Our target is an Arm DNA-binding domain-containing protein from Gammaproteobacteria.

Target sequence: MPRLAIPLSDLKCRTAKPRDRAYKLFDGGGMYLYVAPSGSKTWRLRYFKLNGKEGTLIIGKYPIVSLAVARTKRDEAKALLLDNLDPMEEKQKAKIAAQRASLLFETVA

Starting nanobody, numbered sequentially along the chain: QVQLQESGGGLVQAGGSLRLSCAASGSISDLYFMTWYRQAPGKQREWVATMNSRGRTGYASSVEGRFTLSRDNAKNTVYLQMNSLKPEDTAVYYCNLKQDGVQYWGQGTQVTVSS

Backbone model:
Amino acid sequence: MPRLAIPLSDLKCRTAKPRDRAYKLFDGGGMYLYVAPSGSKTWRLRYFKLNGKEGTLIIGKYPIVSLAVARTKRDEAKALLLDNLDPMEEKQKAKIAAQRASLLFETVA
Amino acid sequence: QVQLQESGGGLVQAGGSLRLSCAASGSISDLYFMTWYRQAPGKQREWVATMNSRGRTGYASSVEGRFTLSRDNAKNTVYLQMNSLKPEDTAVYYCNLKQDGVQYWGQGTQVTVSS
Repeated sequence: MPRLAIPLSDLKCRTAKPRDRAYKLFDGGGMYLYVAPSGSKTWRLRYFKLNGKEGTLIIGKYPIVSLAVARTKRDEAKALLLDNLDPMEEKQKAKIAAQRASLLFETVA
Repeated sequence: QVQLQESGGGLVQAGGSLRLSCAASGSISDLYFMTWYRQAPGKQREWVATMNSRGRTGYASSVEGRFTLSRDNAKNTVYLQMNSLKPEDTAVYYCNLKQDGVQYWGQGTQVTVSS
């Protein structure tokens, strides 16, 4: 029998309880909910690159970022990877561009 | 759920060529990375080359210009053409498939380059 990733449900995400050590609940496609001992729940995506290395994209915190939204962001990251773009680097570029726009408005004001 | 079969290893003199094959069977994702690693005795396993599902490639600097990845139209077999082989290329070469946050490994094939 092939090893299948059983997709998460919102109920499973919501009711997941912290443990003594952090653990992962896998949704598929490399995405998982990271449950910290503090009770914090964070969507993360483990992905691979053309240089033989891997990365981890932090998508956002549950429940602010829902399961459905997390899946959408995973699929967006997958599309970037198909084009040999690093999702973390693309996120960083967008963050820097937003910071520059903010500084420009501050200077003009 | 992925099985990998390497072939094409052997003994060759320095300056010669070999072509390695890696055939994948099982559940292949629409985003994957077919990778070659190598490991010489007493050394750490090192990354050699990777091809993604769209055919884009990356090479380690030690092999760039000498090694070339290609893929069969069947899409489940990747080839590593190794030209201008040097004794330092002697290693067990492992095929690796990365998809959906996990990795799969073949058993390896020995490449020996004599001086």

Nothing here comes from an assay: every structure and every effect on binding is a model's prediction.

## Trial 1: D100S

We begin in the binder's CDR3, where Asp100 rests against the target's Gly29 and forms a backbone-to-backbone hydrogen bond with its Gly30. Probably, going by the prediction, D100S leaves the binder holding the target less tightly, so we keep the starting design as the parent sequence. Serine retains both interactions, and the contacts offer no explanation for the drop.

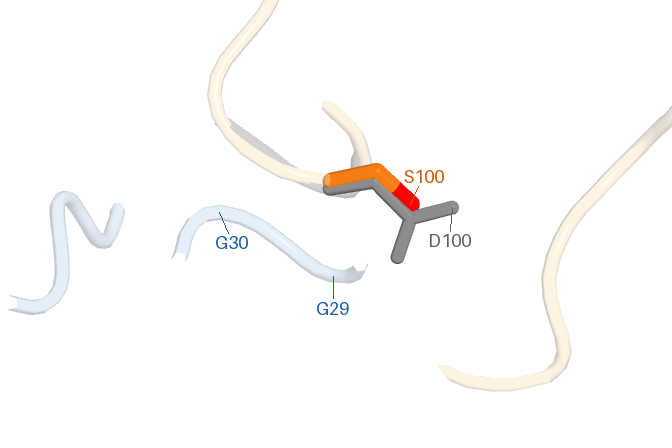
D100S beside the target's Gly29 and Gly30, with the old side chain gray, the new one orange and target residues blue. Here and below, any dashes link polar atoms that lie close in one sampled model; the text counts only contacts that most of the models share.

## Trial 2: T50I+R56M

In CDR2, Thr50 lies against the target's Leu50, while Arg56 only grazes target Leu50 and Leu82 through Asn84. There is reason to expect that T50I+R56M makes binding weaker, and we set it aside. Isoleucine still meets Leu50 and methionine settles on Asp83 and Asn84, but the binder's Gly101 loses its hydrogen bond to target Arg46. Both mutations remove polar groups, and either could be responsible.

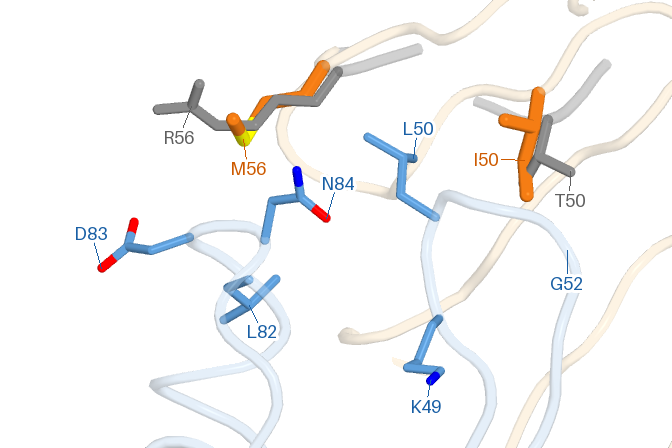
T50I+R56M near target Leu50, Leu82, Asp83 and Asn84.

## Trial 3: R54Y

Arg54, also in CDR2, does two jobs on a target helix: it leans on Leu82 and makes a salt bridge with Asp83. The model's output for R54Y is severely impaired binding, so the parent sequence stands. Tyrosine preserves the Leu82 contact but has no positive charge to offer Asp83, which is the likely cost.

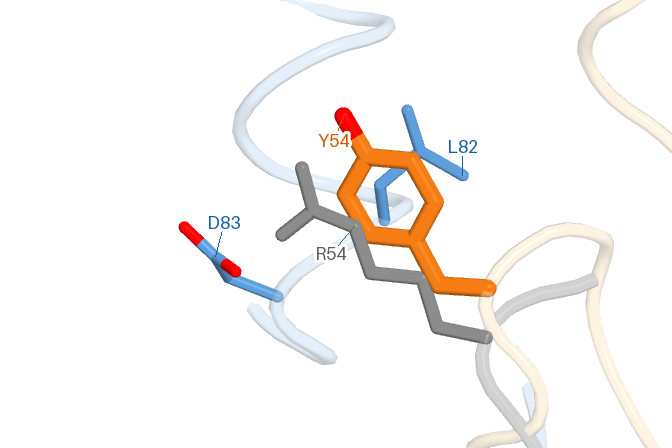
R54Y beside target Leu82 and Asp83.

## Trial 4: G101I

Back in CDR3, the backbone of Gly101 hydrogen-bonds to the target's Arg46. G101I probably loosens the binder's predicted grip, and we pass on it. Isoleucine finds nonpolar contact with target Phe26 and Gly30, yet the Arg46 bond disappears, along with the binder's Asp100 bond to Gly30. Glycine permits backbone shapes that other residues resist, and this loop may need one.

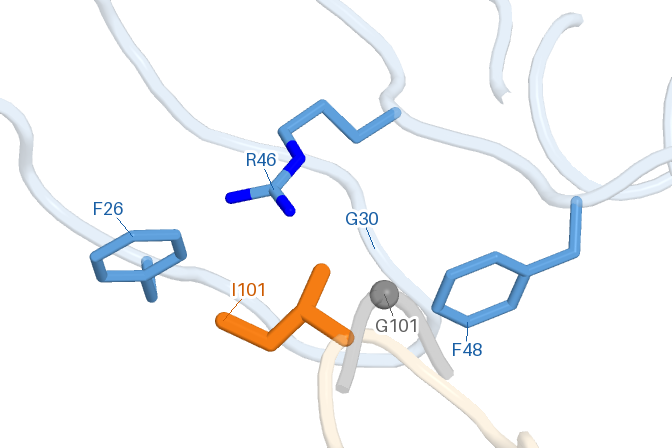
G101I among target Phe26, Gly30, Arg46 and Phe48.

## Trial 5: Y104L

Tyr104, at the end of CDR3, has no lasting contact with the target. There is reason to expect that Y104L makes binding stronger, and this becomes the parent sequence. Leucine makes no lasting contact either, and the binder's Gln103 even eases off target Phe48. The contacts do not account for the gain; perhaps the loop sits differently.

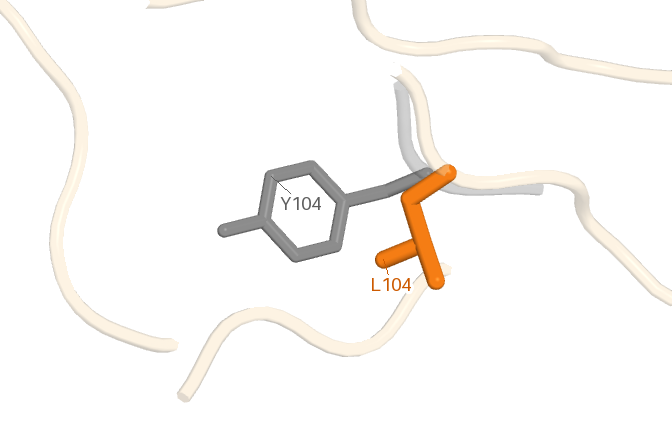
Y104L, with no target residue near enough to draw.

## Trial 6: F33Y

Now to CDR1, where Phe33 lies across the target's Phe48, Lys49 and Leu50. For F33Y, the model reports essentially unaltered binding, so we stay with phenylalanine. Tyrosine keeps that packing and adds a hydrogen bond to the Phe48 backbone. Burying a hydroxyl means giving up its bonds to water, so the trade may simply be even.

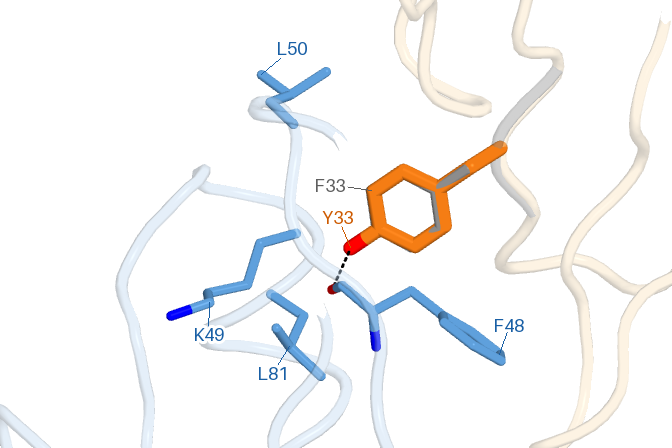
F33Y against target Phe48, Lys49 and Leu50.

## Trial 7: T50S

We return to the binder's Thr50, which touches target Leu50, and remove one methyl group. Probably, T50S leaves the modelled binder holding on more tightly, and we carry it forward. Serine keeps the contact and also hydrogen-bonds to the Leu50 backbone. Elsewhere on the binder, Lys98 reaches target Gly52 and Asn52 slips off Leu50. A smaller, unbranched side chain may place its hydroxyl more easily, which is consistent with the isoleucine pair faring worse.

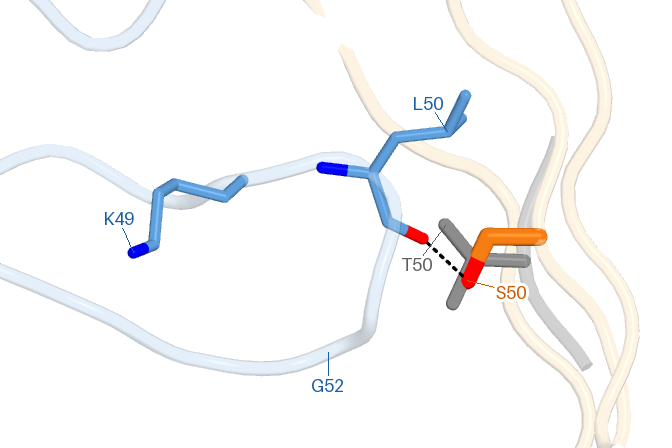
T50S near target Lys49, Leu50 and Gly52.

## Trial 8: V102Q

Val102 in CDR3 only brushes the target's Arg3, Arg46 and Phe48. We can expect V102Q to make binding neither stronger nor weaker, and the parent sequence stays. Glutamine lies against Arg3 and hydrogen-bonds to its backbone. That is near the tip of the target chain, where a partner may be too mobile to contribute much.

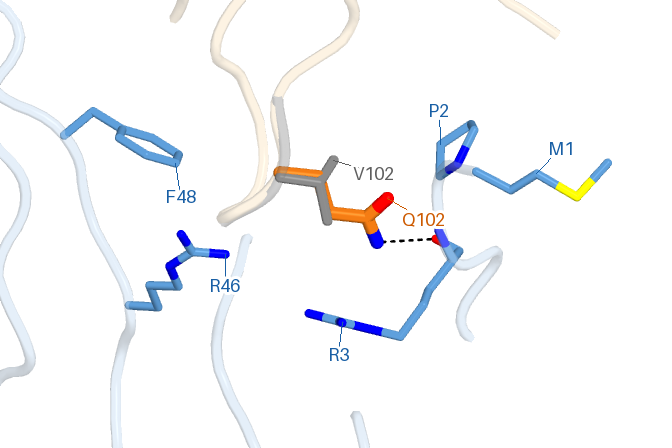
V102Q near target Arg3, Arg46 and Phe48.

## Trial 9: F33Y+N52Q

The binder's Phe33 still covers target Phe48 through Leu50, and Asn52 in CDR2 now hydrogen-bonds to the backbone of target Leu82. The model's output for F33Y+N52Q is improved binding, and both mutations join the parent sequence.

Tyr33 again bonds to the Phe48 backbone, while glutamine, one carbon longer than asparagine, reaches the backbones of both Leu81 and Leu82. The binder's Arg56 gains contact with target Asn84 but gives up a salt bridge to Asp83, and Lys98 leaves target Gly52. Since F33Y alone was neutral in an earlier parent sequence, glutamine's reach is a plausible explanation, but we never see N52Q by itself.

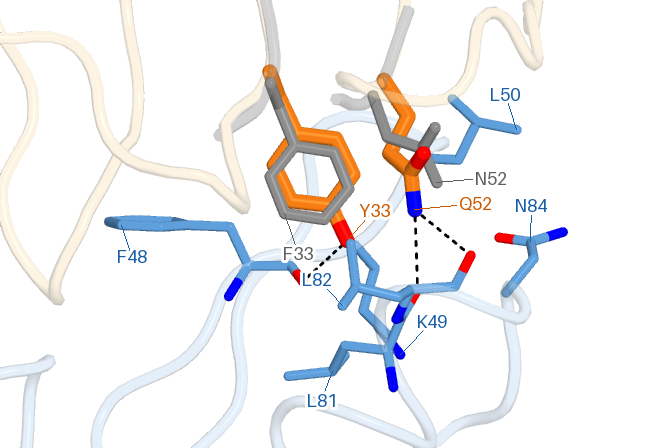
F33Y+N52Q with target Phe48, Leu50, Leu81 and Leu82.

## Trial 10: L31Y+G101L

Leu31 in CDR1 nestles against Lys78, Leu81 and Leu82 on the target helix, and Gly101 supplies its bond to target Arg46. L31Y+G101L probably leaves the binder with a far looser predicted hold, so we keep neither. Tyr31 has no stable contact, although the binder's Tyr32 picks up Leu82. Leu101 touches target Phe26, Gly30 and Arg46, but its hydrogen bond is gone, as are those from binder Asp100 to Gly30 and Arg56 to Leu82. Both sites look disturbed, possibly by the extra bulk.

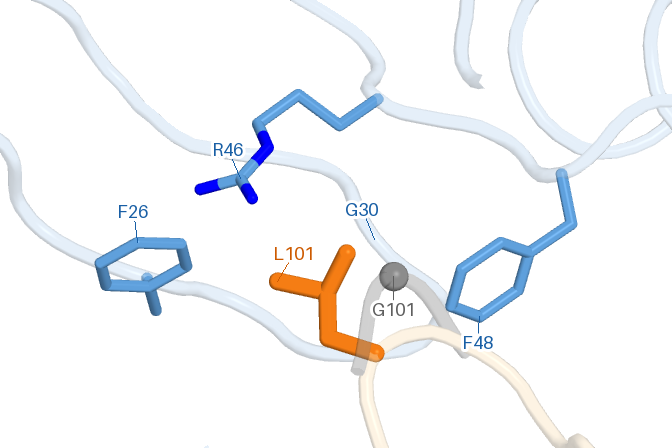
G101L among target Phe26, Gly30, Arg46 and Phe48.

## Trial 11: R56S+G101K

The binder's Arg56 now bonds to the backbone of target Leu82 and lies along Asp83 and Asn84, while Gly101 bonds to target Arg46. There is reason to expect that R56S+G101K makes binding much weaker, and the parent sequence stands. Serine reaches only Asn84, lysine merely skims the target, and Asp100 again loses its bond to target Gly30. That recurring loss suggests trouble at position 101, though shortening Arg56 may also matter.

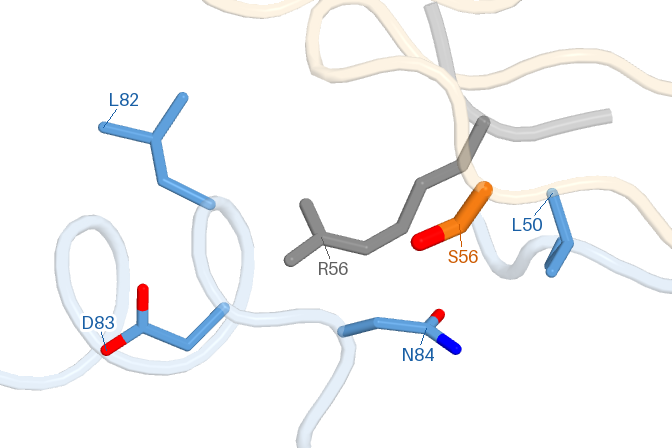
R56S near target Leu50, Leu82, Asp83 and Asn84.

## Trial 12: V102P

The binder's Val102 is in only glancing contact with target Arg46 and Phe48. For V102P, the model reports impaired binding, so valine stays. Proline makes no lasting contact. Farther away, framework Tyr37 loses a hydrogen bond to the backbone of target Gly52, and Arg56 lets go of target Leu82 and Asp83. Since glutamine was tolerated here, proline's rigid backbone may be shifting the whole fit.

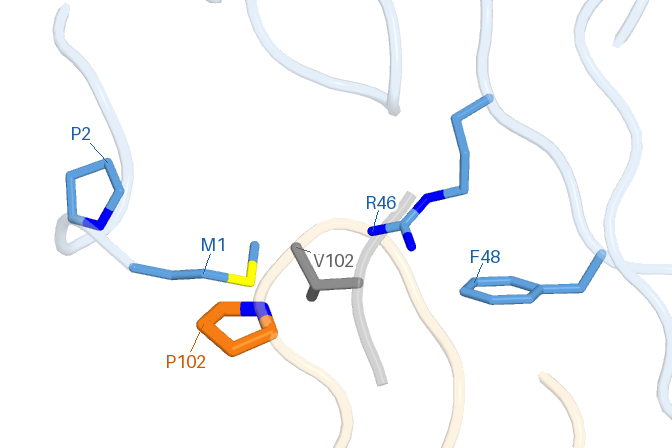
V102P near target Pro2, Arg46 and Phe48.

## Trial 13: L31M+K98R

Leu31 sits on target Lys78, Leu81 and Leu82, and Lys98 in CDR3 lies against target Phe48. Probably, L31M+K98R leaves the modelled binder attached far less tightly, and we drop it. Yet methionine keeps all of leucine's partners, and arginine keeps Phe48 while adding packing and a hydrogen bond to the backbone at target Gly52. These contacts explain neither the loss nor which mutation causes it.

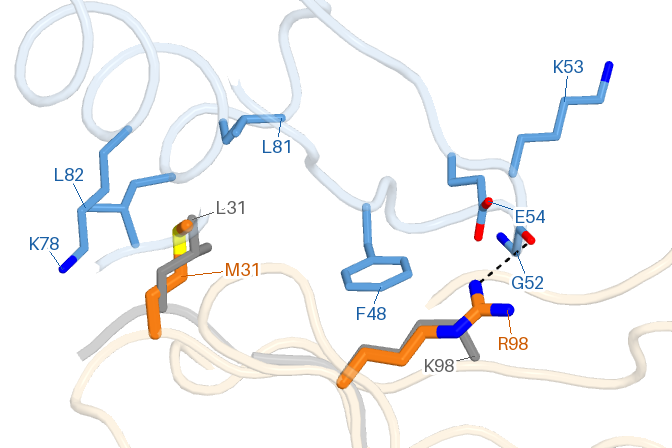
L31M+K98R with target Phe48, Gly52, Lys78, Leu81 and Leu82.

## Trial 14: S53H

Ser53 in CDR2 just grazes the target's Leu82. We can expect S53H to make binding weaker, so serine remains. Histidine presses on Leu82 and bonds to its backbone, but the binder's Gln52 and Arg56 both lose their own bonds there. Gln52 shifts onto target Asn84, and Arg56 trades target Asp83 for Leu50. The ring seems to displace neighbors that were already well placed.

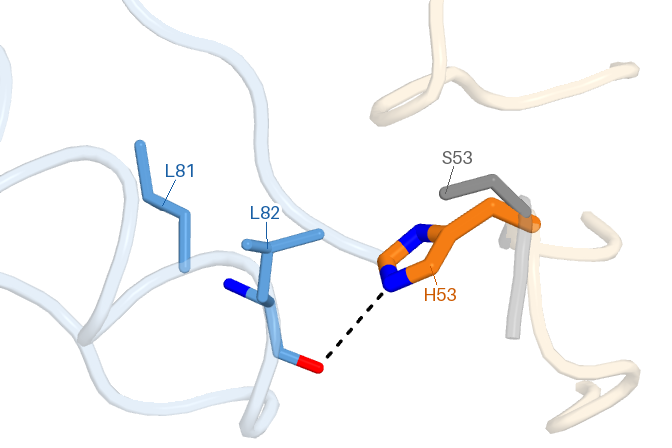
S53H beside target Leu81 and Leu82.

## Trial 15: R54P

We revisit the binder's Arg54, with its contact to target Leu82 and salt bridge to Asp83. The model's output for R54P is greatly impaired binding, and arginine stays. Proline still touches Leu82, but the salt bridge goes, as does the bond from binder Gln52 to Leu82. Two very different replacements lose the same charge pair and fare similarly, which suggests that the charge matters.

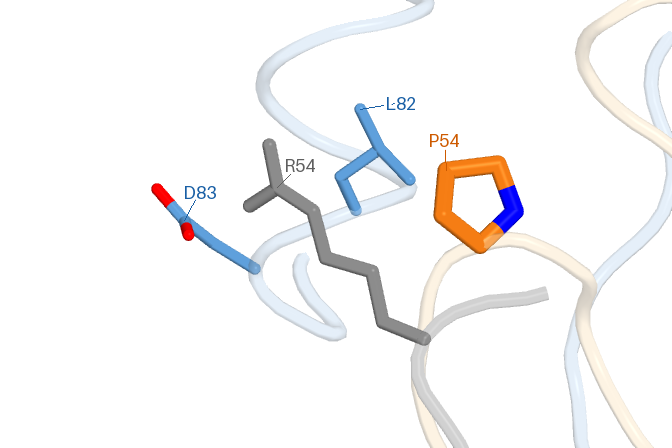
R54P beside target Leu82 and Asp83.

## Trial 16: Q103V

Gln103 in CDR3 lightly brushes target Arg46, Phe48 and Glu54. Q103V probably leaves the predicted grip about as tight as before, and we do not adopt it. Valine settles against Phe48, and the binder's Lys98 gains a bond to the backbone of target Gly52. Apparently these additions at the margin count for little.

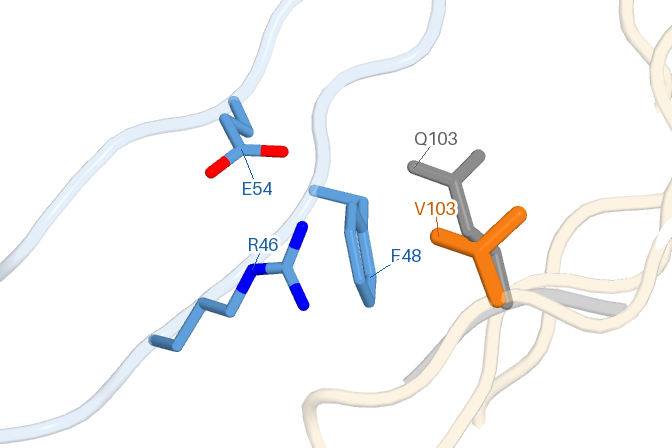
Q103V near target Arg46, Phe48 and Glu54.

## Trial 17: Y33K+G101V

The binder's Tyr33 covers target Phe48 through Leu50 and bonds to the Phe48 backbone, while Gly101 bonds to target Arg46. There is reason to expect that Y33K+G101V makes binding far weaker, and the parent sequence is unchanged. The model cannot place this variant on the target reliably, so we have no new contacts to read. Putting a charge in place of the ring and stiffening the glycine position could each contribute.

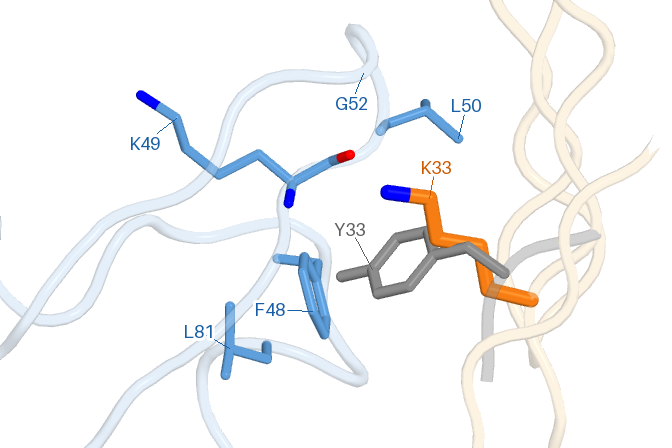
Y33K, laid onto the earlier design's pose, near target Phe48, Lys49 and Leu50.

## What this target wants

Our best design comes from trial 9 and carries F33Y+T50S+N52Q+Y104L. It is predicted to bind much better than the starting nanobody, with a confidently modelled interface.

Final sequence: QVQLQESGGGLVQAGGSLRLSCAASGSISDLYYMTWYRQAPGKQREWVASMQSRGRTGYASSVEGRFTLSRDNAKNTVYLQMNSLKPEDTAVYYCNLKQDGVQLWGQGTQVTVSS

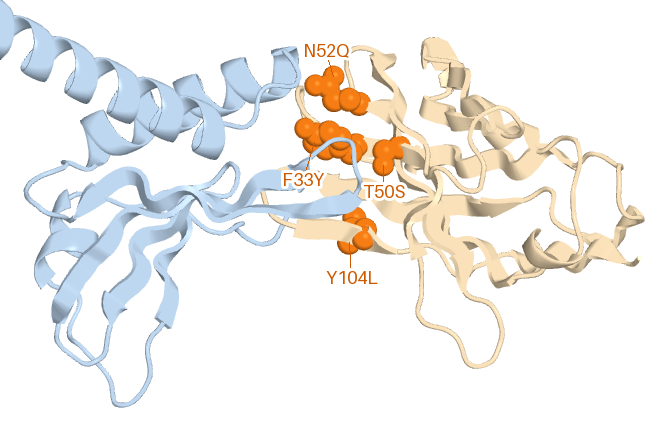
The final complex, with the target pale blue, the binder pale orange and side chains that differ from the start as orange spheres.

Along the target's Phe48 to Gly52 stretch, the predictions favor an aromatic ring at binder position 33 and a small hydroxyl at position 50. Lys98 and framework Tyr37 and Trp47 complete that surface, though the last two were never varied.

At the target helix, they favor a positive charge at binder position 54, where arginine pairs with Asp83. The best design also has Leu31 for nonpolar packing, and Gln52 and Arg56 as long polar side chains that reach the helix backbone; those positions were only changed in pairs, so their individual roles are less certain.

In CDR3, the predictions favor Asp100 and Gly101, whose backbones bond to target Gly30 and Arg46, and leucine over tyrosine at 104. Positions 102 and 103 allow some variation.

They argue against losing the charge at 54, a bulky ring at 53, proline at 102, and replacing the glycine at 101. And they warn us against trusting a new contact on sight, because it may add nothing or displace the hydrogen bonds around it.